Substitutions in a minibinder against a Bacteroidota MPN domain-containing protein

The target was an MPN domain-containing protein from Bacteroidota.

Target sequence: METLKTLQNWNQVAEIELVYKTKVKASERPFINSSKTAYQLALQSWNPDTIEFFEQFKILLLNQSNKVLGIYEVSSGGISGTVVDLRLIFAAALKANAVSLIMIHNHPSGQIKPSEADKHITTKVKEAGRVLDIAVLDHIIITLETYYSFADDGAF

Starting binder sequence: DEELVEEMRRFREETGRRSSRLVRRLFRILVEMSEEEARRLLERIGFDEEEVELLLGIAEVYRAM

Predicted complex (target, then binder):
């Protein structure tokens, strides 16, 4: 899993780091051409010990060639859901020089049907993406066995 | 920056066009200025109140990272 690293934006007593760790050479970055490919990559990188225990919300950050720059965890926690800060989504995308992103989160229960909260955040993030000229390509809900794609379902 | 304001105003008028370069220039400028200065710049570019609050909020988090 890659996190964004901030250089020296923090020089105070209380410090918070966003760490970007590049684990893959640019020539070896995965190419995303479908919701299934995005699911497979997400599942490969997701901690199998947590995917059925609590909700995590991540973004897949893409460059102009539709190759993966990294996967960034936006929030984690809550058996009944997690609060997503879309300011963090777009700040991370800008730090990474991403031109597009895919939202991905797990449902620990194994159900892939979107909640009303899932639909609401999808709308909000898409709207913010238009303002920032960052393409929000999909929102994918994953489990160990399958996935749901808002784009595939015509709900995007 | 009068050129940036003009370029961003044109960008708002076009549908389907994207310019990562303009977005990056905007954020490099926003993170270097006070909130009041940033707000005035965004208003000059033509963002509405909700867009201004969104962009200022993202810039705040960006600076804090």
């Amino acid at each position: 899993m890659e996190t964004l690293k901030t250089l020296q934006n923090w020089n105070q007593v209380a410090e918070i780091e966003l760490v970007y760790k590049t684990k893959v050479k640019a020539s070896e970055r995965p190419f995303i051409n479908s919701s299934k490919t995005a699911y497979q990559l997400a599942l490969q990188s997701w901690n199998p010990d947590t995917i059925e225990f609590f909700e995590q919300f991540k973004i897949l950050l893409l460059n102009q060639s539709n190759k993966v720059l990294g996967i960034y965890e936006v929030s984690s926690g809550g058996i009944s859901g997690t609060v997503v800060d879309l300011r963090l989504i777009f700040a991370a995308a800008l730090k990474a020089n991403a031109v597009s992103l895919i939202m991905i989160h797990n449902h620990p229960s194994g159900q892939i049907k979107p909640s009303e909260a899932d639909k609401h955040i999808t709308t909000k993030v898409k709207e913010a993406g238009r303002v920032l000229d960052i393409a929000v390509l999909d929102h994918i809900i994953i489990t160990l066995e399958t996935y749901y794609s808002f784009a595939d379902d015509g709900a995007f | 920056d009068e050129e940036l304001v003009e370029e961003m105003r044109r960008f708002r008028e076009e549908t389907g066009r994207r310019s990562s370069r303009l977005v990056r220039r905007l954020f490099r400028i926003l993170v270097e200025m006070s909130e009041e200065e940033a707000r005035r710049l965004l208003e000059r570019i033509g963002f509405d109140e909700e867009e201004v609050e969104l962009l200022l909020g993202i810039a705040e988090v960006y600076r804090a990272m």

All structures and effects on binding described here were computed rather than measured, and the predictions may be mistaken.

Variant 1. R18K replaced a binder loop arginine that only grazed target D133. Predicted binding was essentially unchanged. The lysine made the same glancing contact, and exchanging one long, positive side chain for another probably mattered little at so loose a site. The starting design remained the parent sequence.

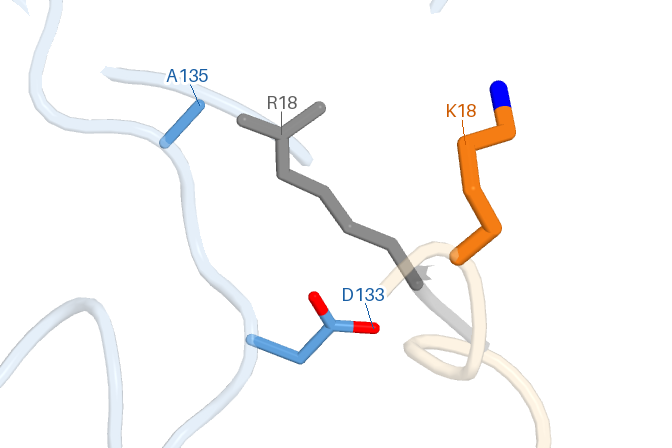
R18K near target D133 and A135, with the old side chain in gray, the new one in orange and target residues in blue. The close-ups each come from a single predicted structure, whose polar contacts are dashed; only those that persist from model to model count as bonds in the text.

Variant 2. V23S in binder helix 2 was combined with E51Y and L54Q in helix 4. V23 had brushed target L132, E51 had rested against V131, and L54 against A128 and V131. Predicted binding was greatly reduced. S23 met L132 and Y51 kept V131, but Q54 only skimmed L86 and A128, and binder I58 lost L132. A polar amide may have suited this nonpolar patch poorly, although the three effects could not be separated. None was kept.

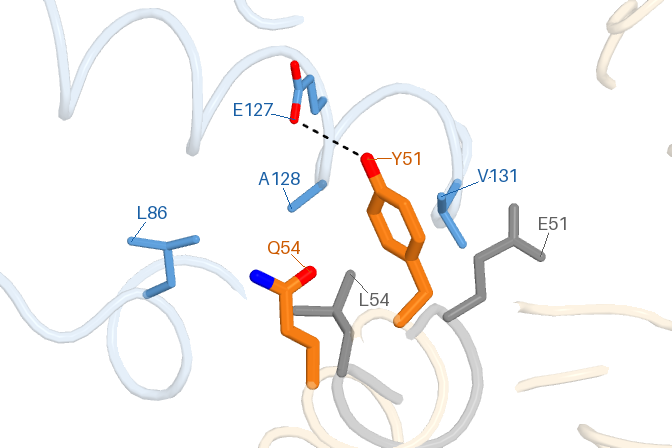
L54Q and E51Y with target L86, E127, A128 and V131.

Variant 3. L54A shortened the same helix 4 leucine, the one lying against target A128 and V131. This substitution greatly reduced predicted binding and was discarded. Alanine made no lasting target contact. Binder E51 and L55 also came away from V131, and I58 from L132, suggesting that the leucine helped seat a whole stretch of helix.

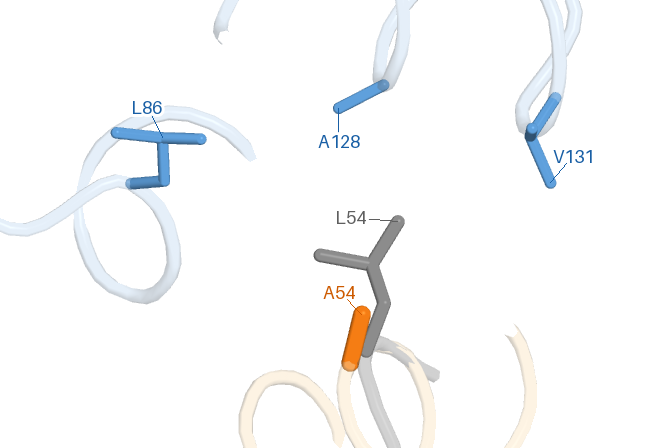
L54A with target L86, A128 and V131.

Variant 4. I58V removed one carbon from a binder helix 4 residue that contacted target R87, F90, A91 and L132. Predicted binding was improved. Valine retained the first three partners and no longer reached L132. The smaller branched side chain may have let the helix settle more comfortably, though the contacts alone did not explain the gain. This variant became the parent sequence.

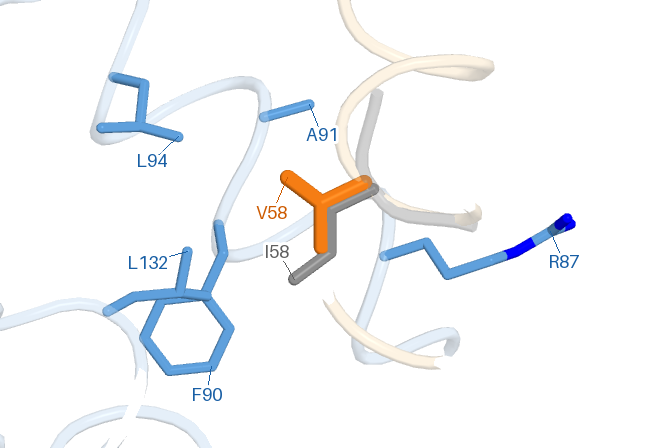
I58V with target R87, F90, A91, L94 and L132.

Variant 5. S20R lengthened a binder helix 2 residue that had been in marginal contact with target D133. There was no appreciable change in predicted binding. The arginine lay against target V99 and D133, forming both a backbone hydrogen bond and a salt bridge with the latter. The cost of desolvating the charges and restraining a flexible side chain may have offset these additions. The parent sequence stayed as it was.

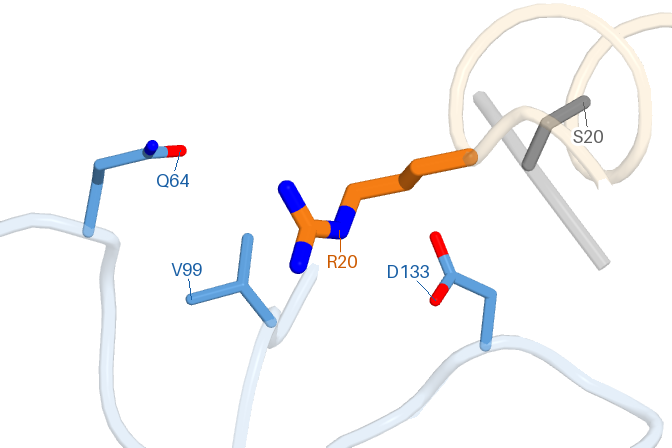
S20R with target Q64, V99 and D133, the old binder overlaid on the new pose.

Variant 6. V52A, L55F and V58I all fell in binder helix 4. V52 had no consistent target contact, L55 touched target V131 and L132, and V58 touched R87, F90 and A91. Together they reduced predicted binding, and the set was dropped. A52 stayed off the target, F55 kept the leucine's partners, and I58 regained L132. Binder R18 also gained contact with V131, and S20 a backbone hydrogen bond to D133. Restoring isoleucine plausibly undid the benefit seen in variant 4, but the other two substitutions may have contributed.

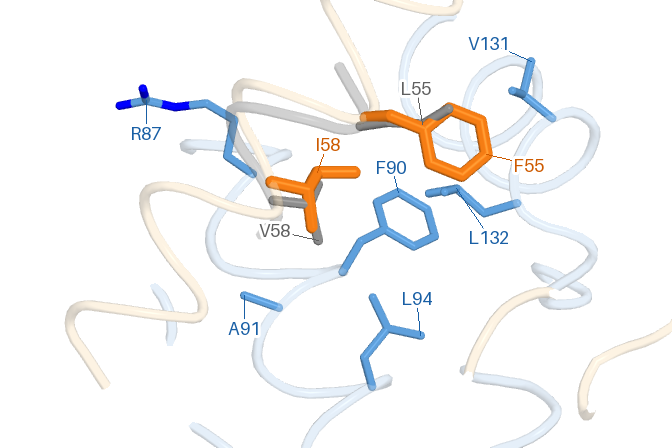
V58I and L55F with target R87, F90, A91, L94, V131 and L132.

Variant 7. The binder received S19N in the loop before helix 2, S20R within that helix, and V61A in helix 4. S19 had leaned on target V131, S20 had grazed D133, and V61 had contacted R87, L88 and A91. The combination improved predicted binding and became the parent sequence.

N19 and R20 each made a backbone hydrogen bond to target D133, R20 also reached V99, and A61 retained only R87. Binder R18 and V23 closed in on D133, with R18 forming a salt bridge, while binder E50 paired with target K124. A closer fit around D133 may have been responsible. S20R alone had been neutral, so the gain probably required at least one of its companions.

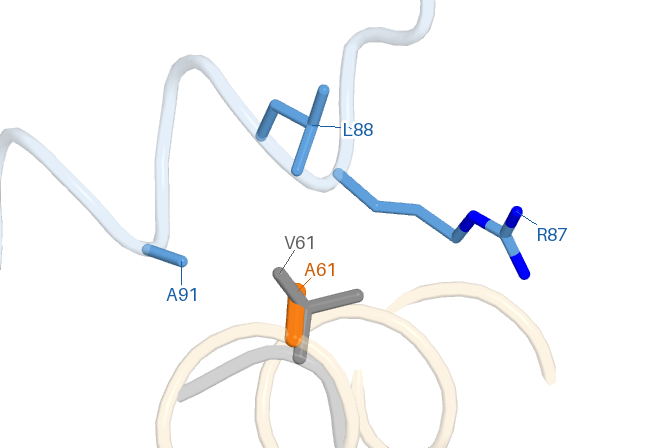
V61A with target R87, L88 and A91.

Variant 8. V5I enlarged a residue in binder helix 1 that had no stable contact with the target. Predicted binding remained about the same. Isoleucine likewise stayed out of the interface, as might be expected for a conservative change there. It was not carried forward.

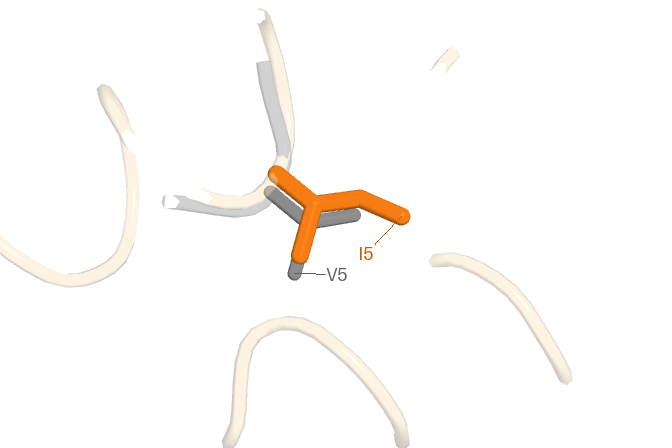
V5I, with no target residue near enough to be drawn.

Variant 9. R18F put an aromatic ring in place of the binder loop arginine, which now lay against target D133 and formed a salt bridge with it. Predicted binding was reduced. F18 found no steady partner, and binder N19 and V23 both lost their contacts with D133. A bulky, nonpolar ring was probably a poor match for this polar edge of the interface. The parent sequence was retained.

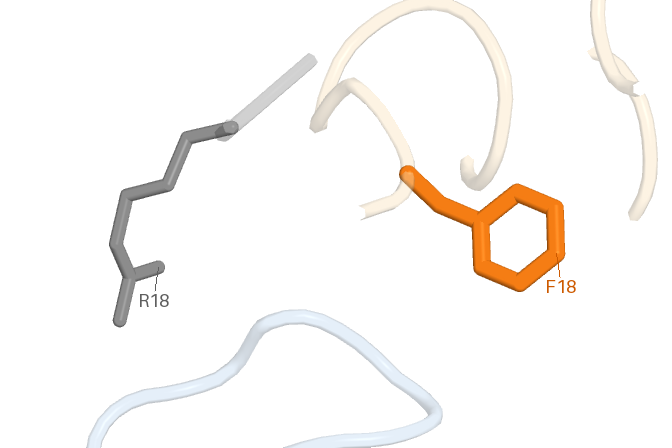
R18F, with the old binder overlaid on the new pose and no target residue near enough to be drawn.

Variant 10. R20L replaced the binder helix 2 arginine that touched target V99 and made a backbone hydrogen bond to D133. The substitution reduced predicted binding and was set aside. Leucine rested against D133 but kept neither original interaction. Binder R18 and N19 loosened from D133, and V23 from L132. A shorter, nonpolar side chain beside the aspartate seemed less able to support this local arrangement.

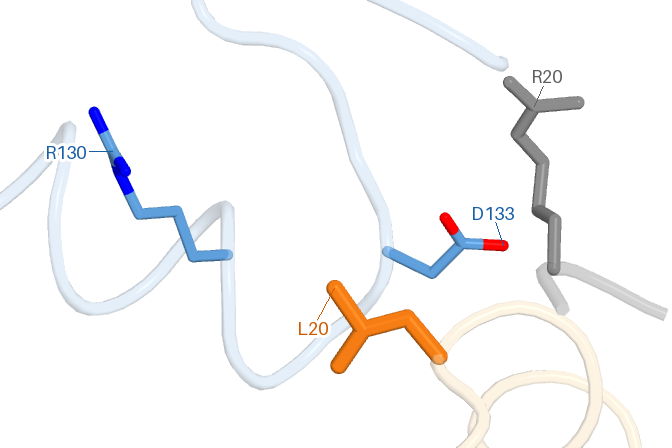
R20L with target R130 and D133, the old binder overlaid on the new pose.

Variant 11. R21N altered a binder helix 2 residue with no persistent target contact. Predicted binding was reduced, so R21 was kept. Asparagine did not engage the target either. Binder R18 gained contact with V131, but the N19 hydrogen bond to D133, the R24 contact with L94 and the E50 salt bridge to K124 were lost. The effect was presumably indirect, perhaps because asparagine supports a helix less well than arginine.

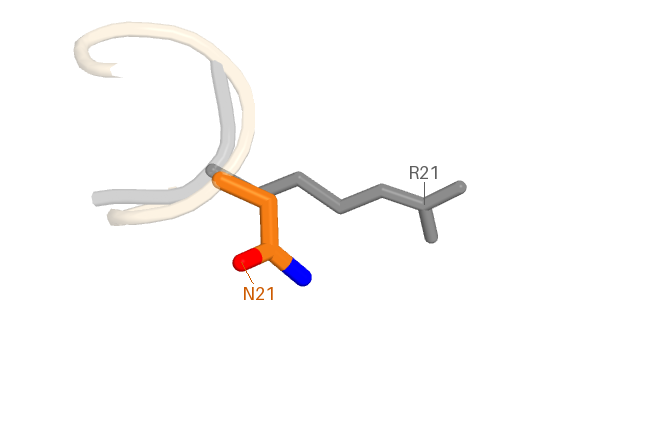
R21N, with no target residue within drawing range.

Variant 12. V23I in binder helix 2 and L55M in helix 4 were joined by M65L at the C terminus. V23 had touched target L132 and D133, L55 had touched V131 and L132, and M65 had reached Y72, L88, A91, A92 and K95. The result was a large reduction in predicted binding, and all three were discarded.

M55 preserved its predecessor's contacts, while I23 kept only L132 and L65 only A91 and K95. Binder R20 gained a salt bridge to D133 as N19 lost its hydrogen bond. Branched leucine may have lacked methionine's reach into the largely nonpolar terminal site, but its share of the loss was unresolved.

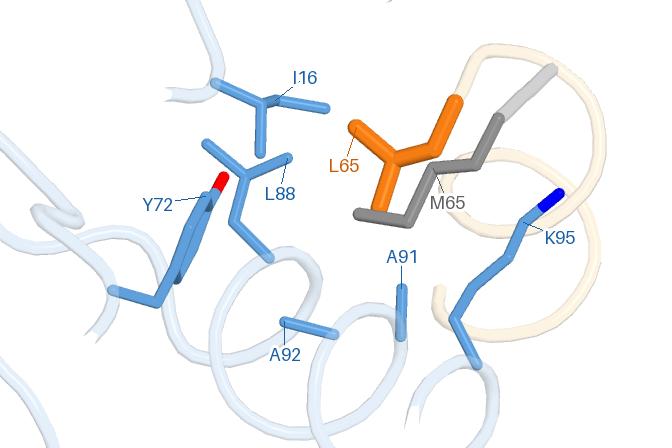
M65L with target I16, Y72, L88, A91, A92 and K95.

Variant 13. V23I was next made alone, enlarging the binder valine beside target L132 and D133. Predicted binding was reduced, though less than in variant 12. I23 again touched only L132. Binder R18 gained V131 and R20 a salt bridge to D133, but the N19 hydrogen bond and the E50 salt bridge to K124 disappeared. The extra carbon may have disturbed a close fit near D133. Valine was retained.

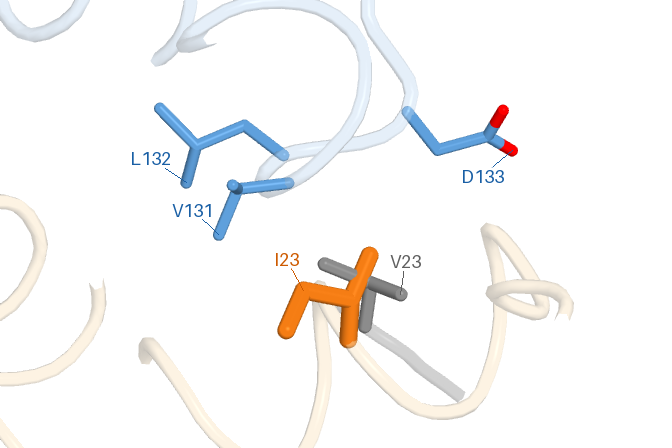
V23I with target V131, L132 and D133.

Variant 14. R18Y exchanged the binder loop arginine, salt-bridged to target D133, for tyrosine. This reduced predicted binding and was not adopted. Y18 only brushed target R130, and binder N19 and V23 lost their hold on D133. The resemblance to R18F suggested that a hydroxyl group did not make an aromatic ring suitable here.

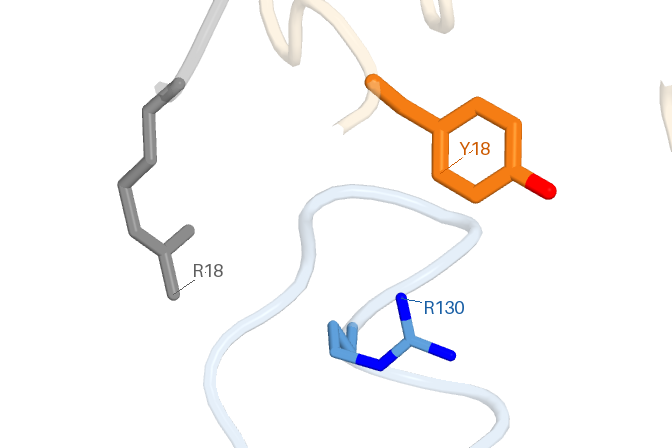
R18Y with target R130, the old binder overlaid on the new pose.

Variant 15. R18F, E51Q and M65L were introduced together. Binder R18 had paired with target D133, E51 had rested on V131, and M65 had contacted Y72, L88, A91, A92 and K95. Predicted binding was reduced, leaving the parent sequence in place. F18 only skimmed V131 and D133, Q51 kept V131, and L65 lost Y72 and L88. Binder N19 and V23 also let go of D133. Since R18F alone had caused a comparable reduction, no separate penalty could be assigned to the other two.

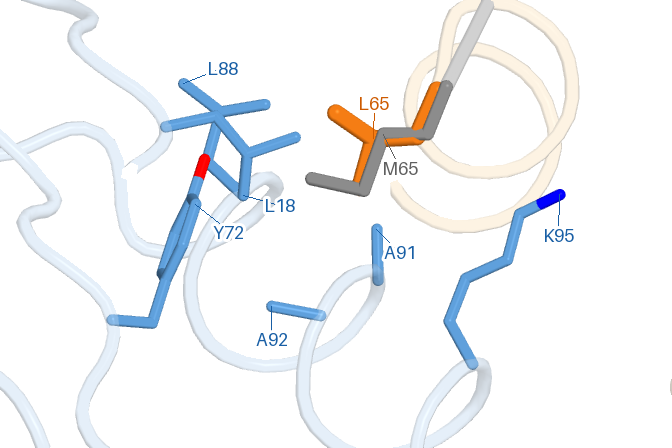
M65L with target L18, Y72, L88, A91, A92 and K95.

Variant 16. R18S put a small polar residue in the binder loop in place of the arginine paired with target D133. Predicted binding was effectively unchanged, and the parent sequence was kept. Serine hydrogen-bonded to the backbone of target V131, and binder F27 gained L132. Meanwhile, N19 and V23 lost D133, and R24 lost L94.

The R18 salt bridge and the N19 hydrogen bond therefore appeared dispensable when other contacts formed. The aromatic residues at position 18 may have fared worse because they offered no comparable polar interaction.

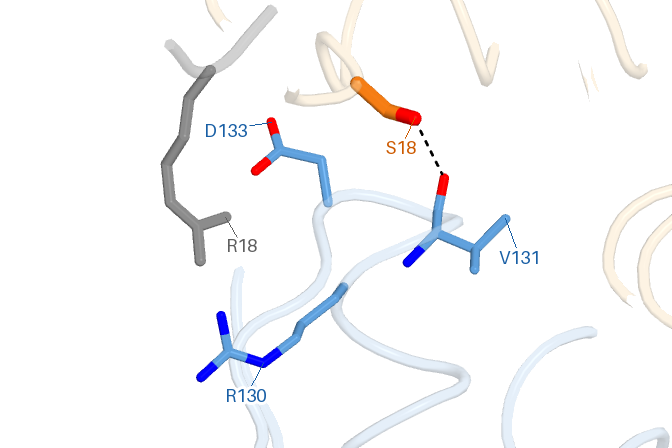
R18S with target R130, V131 and D133, the old binder overlaid on the new pose.

Variant 17. R18K in the binder loop accompanied V23F and R24W in helix 2. R18 had paired with target D133, and V23 had touched L132 and D133. R24 had lain along L94 while hydrogen-bonding to N97 and the backbone of A98. Predicted binding was sharply reduced, and the variant was dropped.

K18 touched D133 and hydrogen-bonded to the R130 backbone, F23 kept only L132, and W24 met L94 and N97 without either of the arginine's hydrogen bonds. Binder R20 gained a salt bridge to D133, but it and N19 lost their backbone hydrogen bonds there, and E50 lost K124. Two adjacent rings may have crowded the site while removing polar anchors, though neither was tested alone.

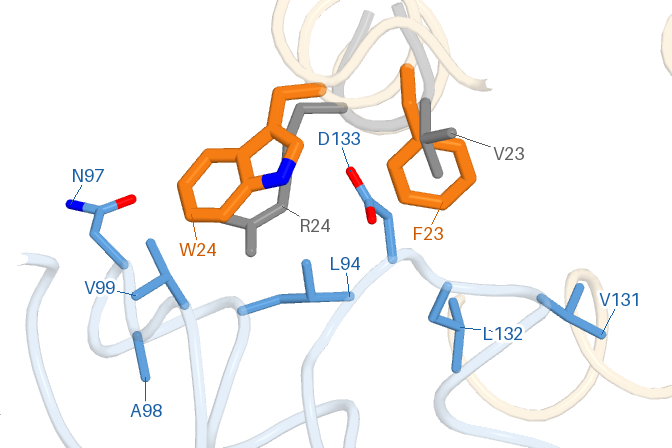
R24W and V23F with target L94, N97, A98, V99, V131, L132 and D133.

Variant 18. N19Y and R20I, at the start of binder helix 2, were combined with L54F in helix 4. N19 and R20 had made backbone hydrogen bonds to target D133, R20 had also touched V99, and L54 had contacted A128 and V131. These substitutions greatly reduced predicted binding, and none was retained.

Y19 only grazed D133, and I20 kept its backbone bond but lost V99. F54 spread across L86, F90, A128, V131 and L132, while binder R18 and V23 loosened from D133 and E50 lost K124. The ring may have shifted helix 4, or the losses around D133 may have outweighed its wider reach.

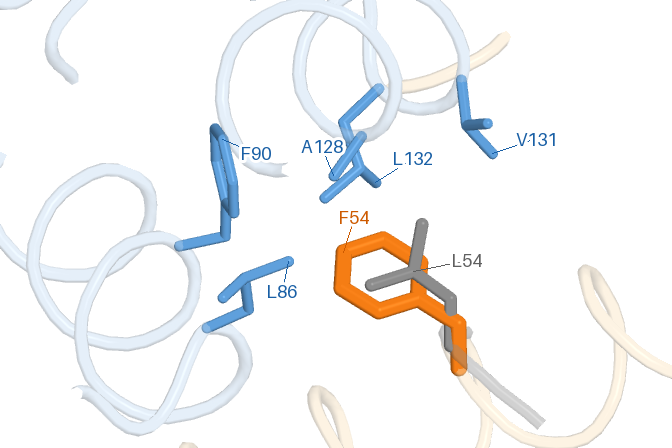
L54F with target L86, F90, A128, V131 and L132.

Variant 19. R18K and N19A in the binder loop were made with L55F in helix 4. R18 had formed a salt bridge and N19 a backbone hydrogen bond with target D133, while L55 had rested against V131 and L132. A large reduction in predicted binding followed, and the parent sequence stood.

K18 had no lasting contact, A19 scarcely reached D133, and F55 kept the leucine's partners. Binder L54 gained L132, but E50 lost its salt bridge to K124. Weaker loop contacts and extra bulk at position 55 were both plausible causes that could not be told apart.

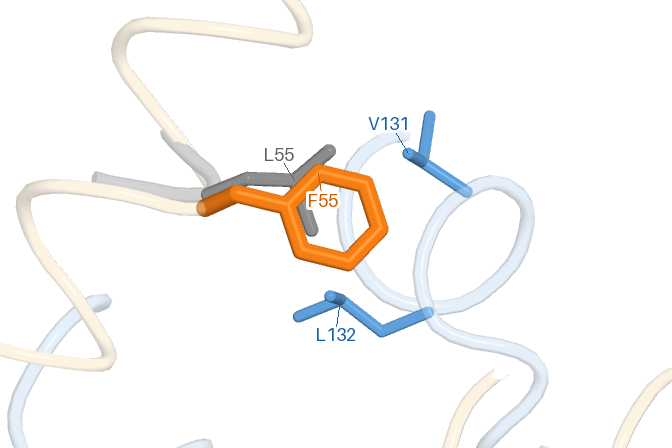
L55F with target V131 and L132.

The best design overall was variant 7, carrying S19N, S20R, I58V and V61A. Its predicted binding was improved over the starting design, and its interface was modelled with confidence.

Final binder sequence: DEELVEEMRRFREETGRRNRRLVRRLFRILVEMSEEEARRLLERIGFDEEEVELLLGVAEAYRAM

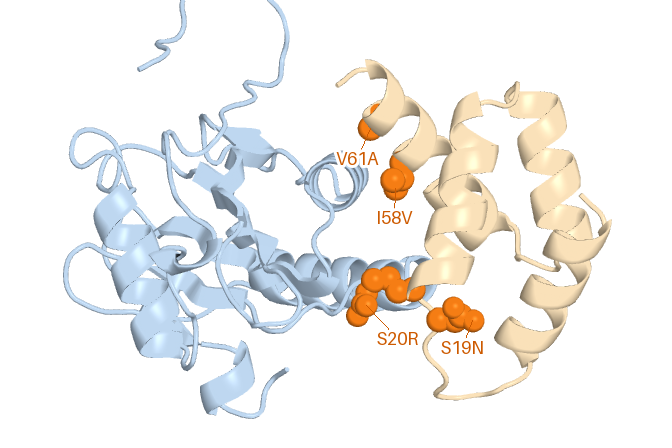
The final complex, with the target in pale blue, the binder in pale orange and the side chains that differ from the start as orange spheres.

The predictions favored moderately sized nonpolar side chains on binder helix 4. Leucines at 54 and 55 covered target A128, V131 and L132, with E51 alongside V131, and shortening L54 to alanine was especially costly. Valine was preferred to isoleucine at 58, facing target R87, F90 and A91, and alanine was accommodated at 61. Binder F27 and Y62 covered target L94, Y62 also met K95, and M65 reached Y72, L88, A91 and A92. F27 and Y62 were never varied, and the evidence for methionine came only from combined substitutions.

Around target D133, the predictions favored polar binder residues: arginine or serine at 18, asparagine at 19 as part of a combination, and arginine over leucine at 20. They also favored compact valine at 23 and keeping R21 despite its lack of direct contact. Binder R24 supplied hydrogen bonds to target N97 and A98, and E50 paired with K124, though it sat near the like-charged E127. The predictions argued against aromatic rings at 18 and, less decisively, against combinations placing them at 19, 23, 24, 54 or 55. Added contacts or salt bridges were not in themselves a reliable sign of improved predicted binding.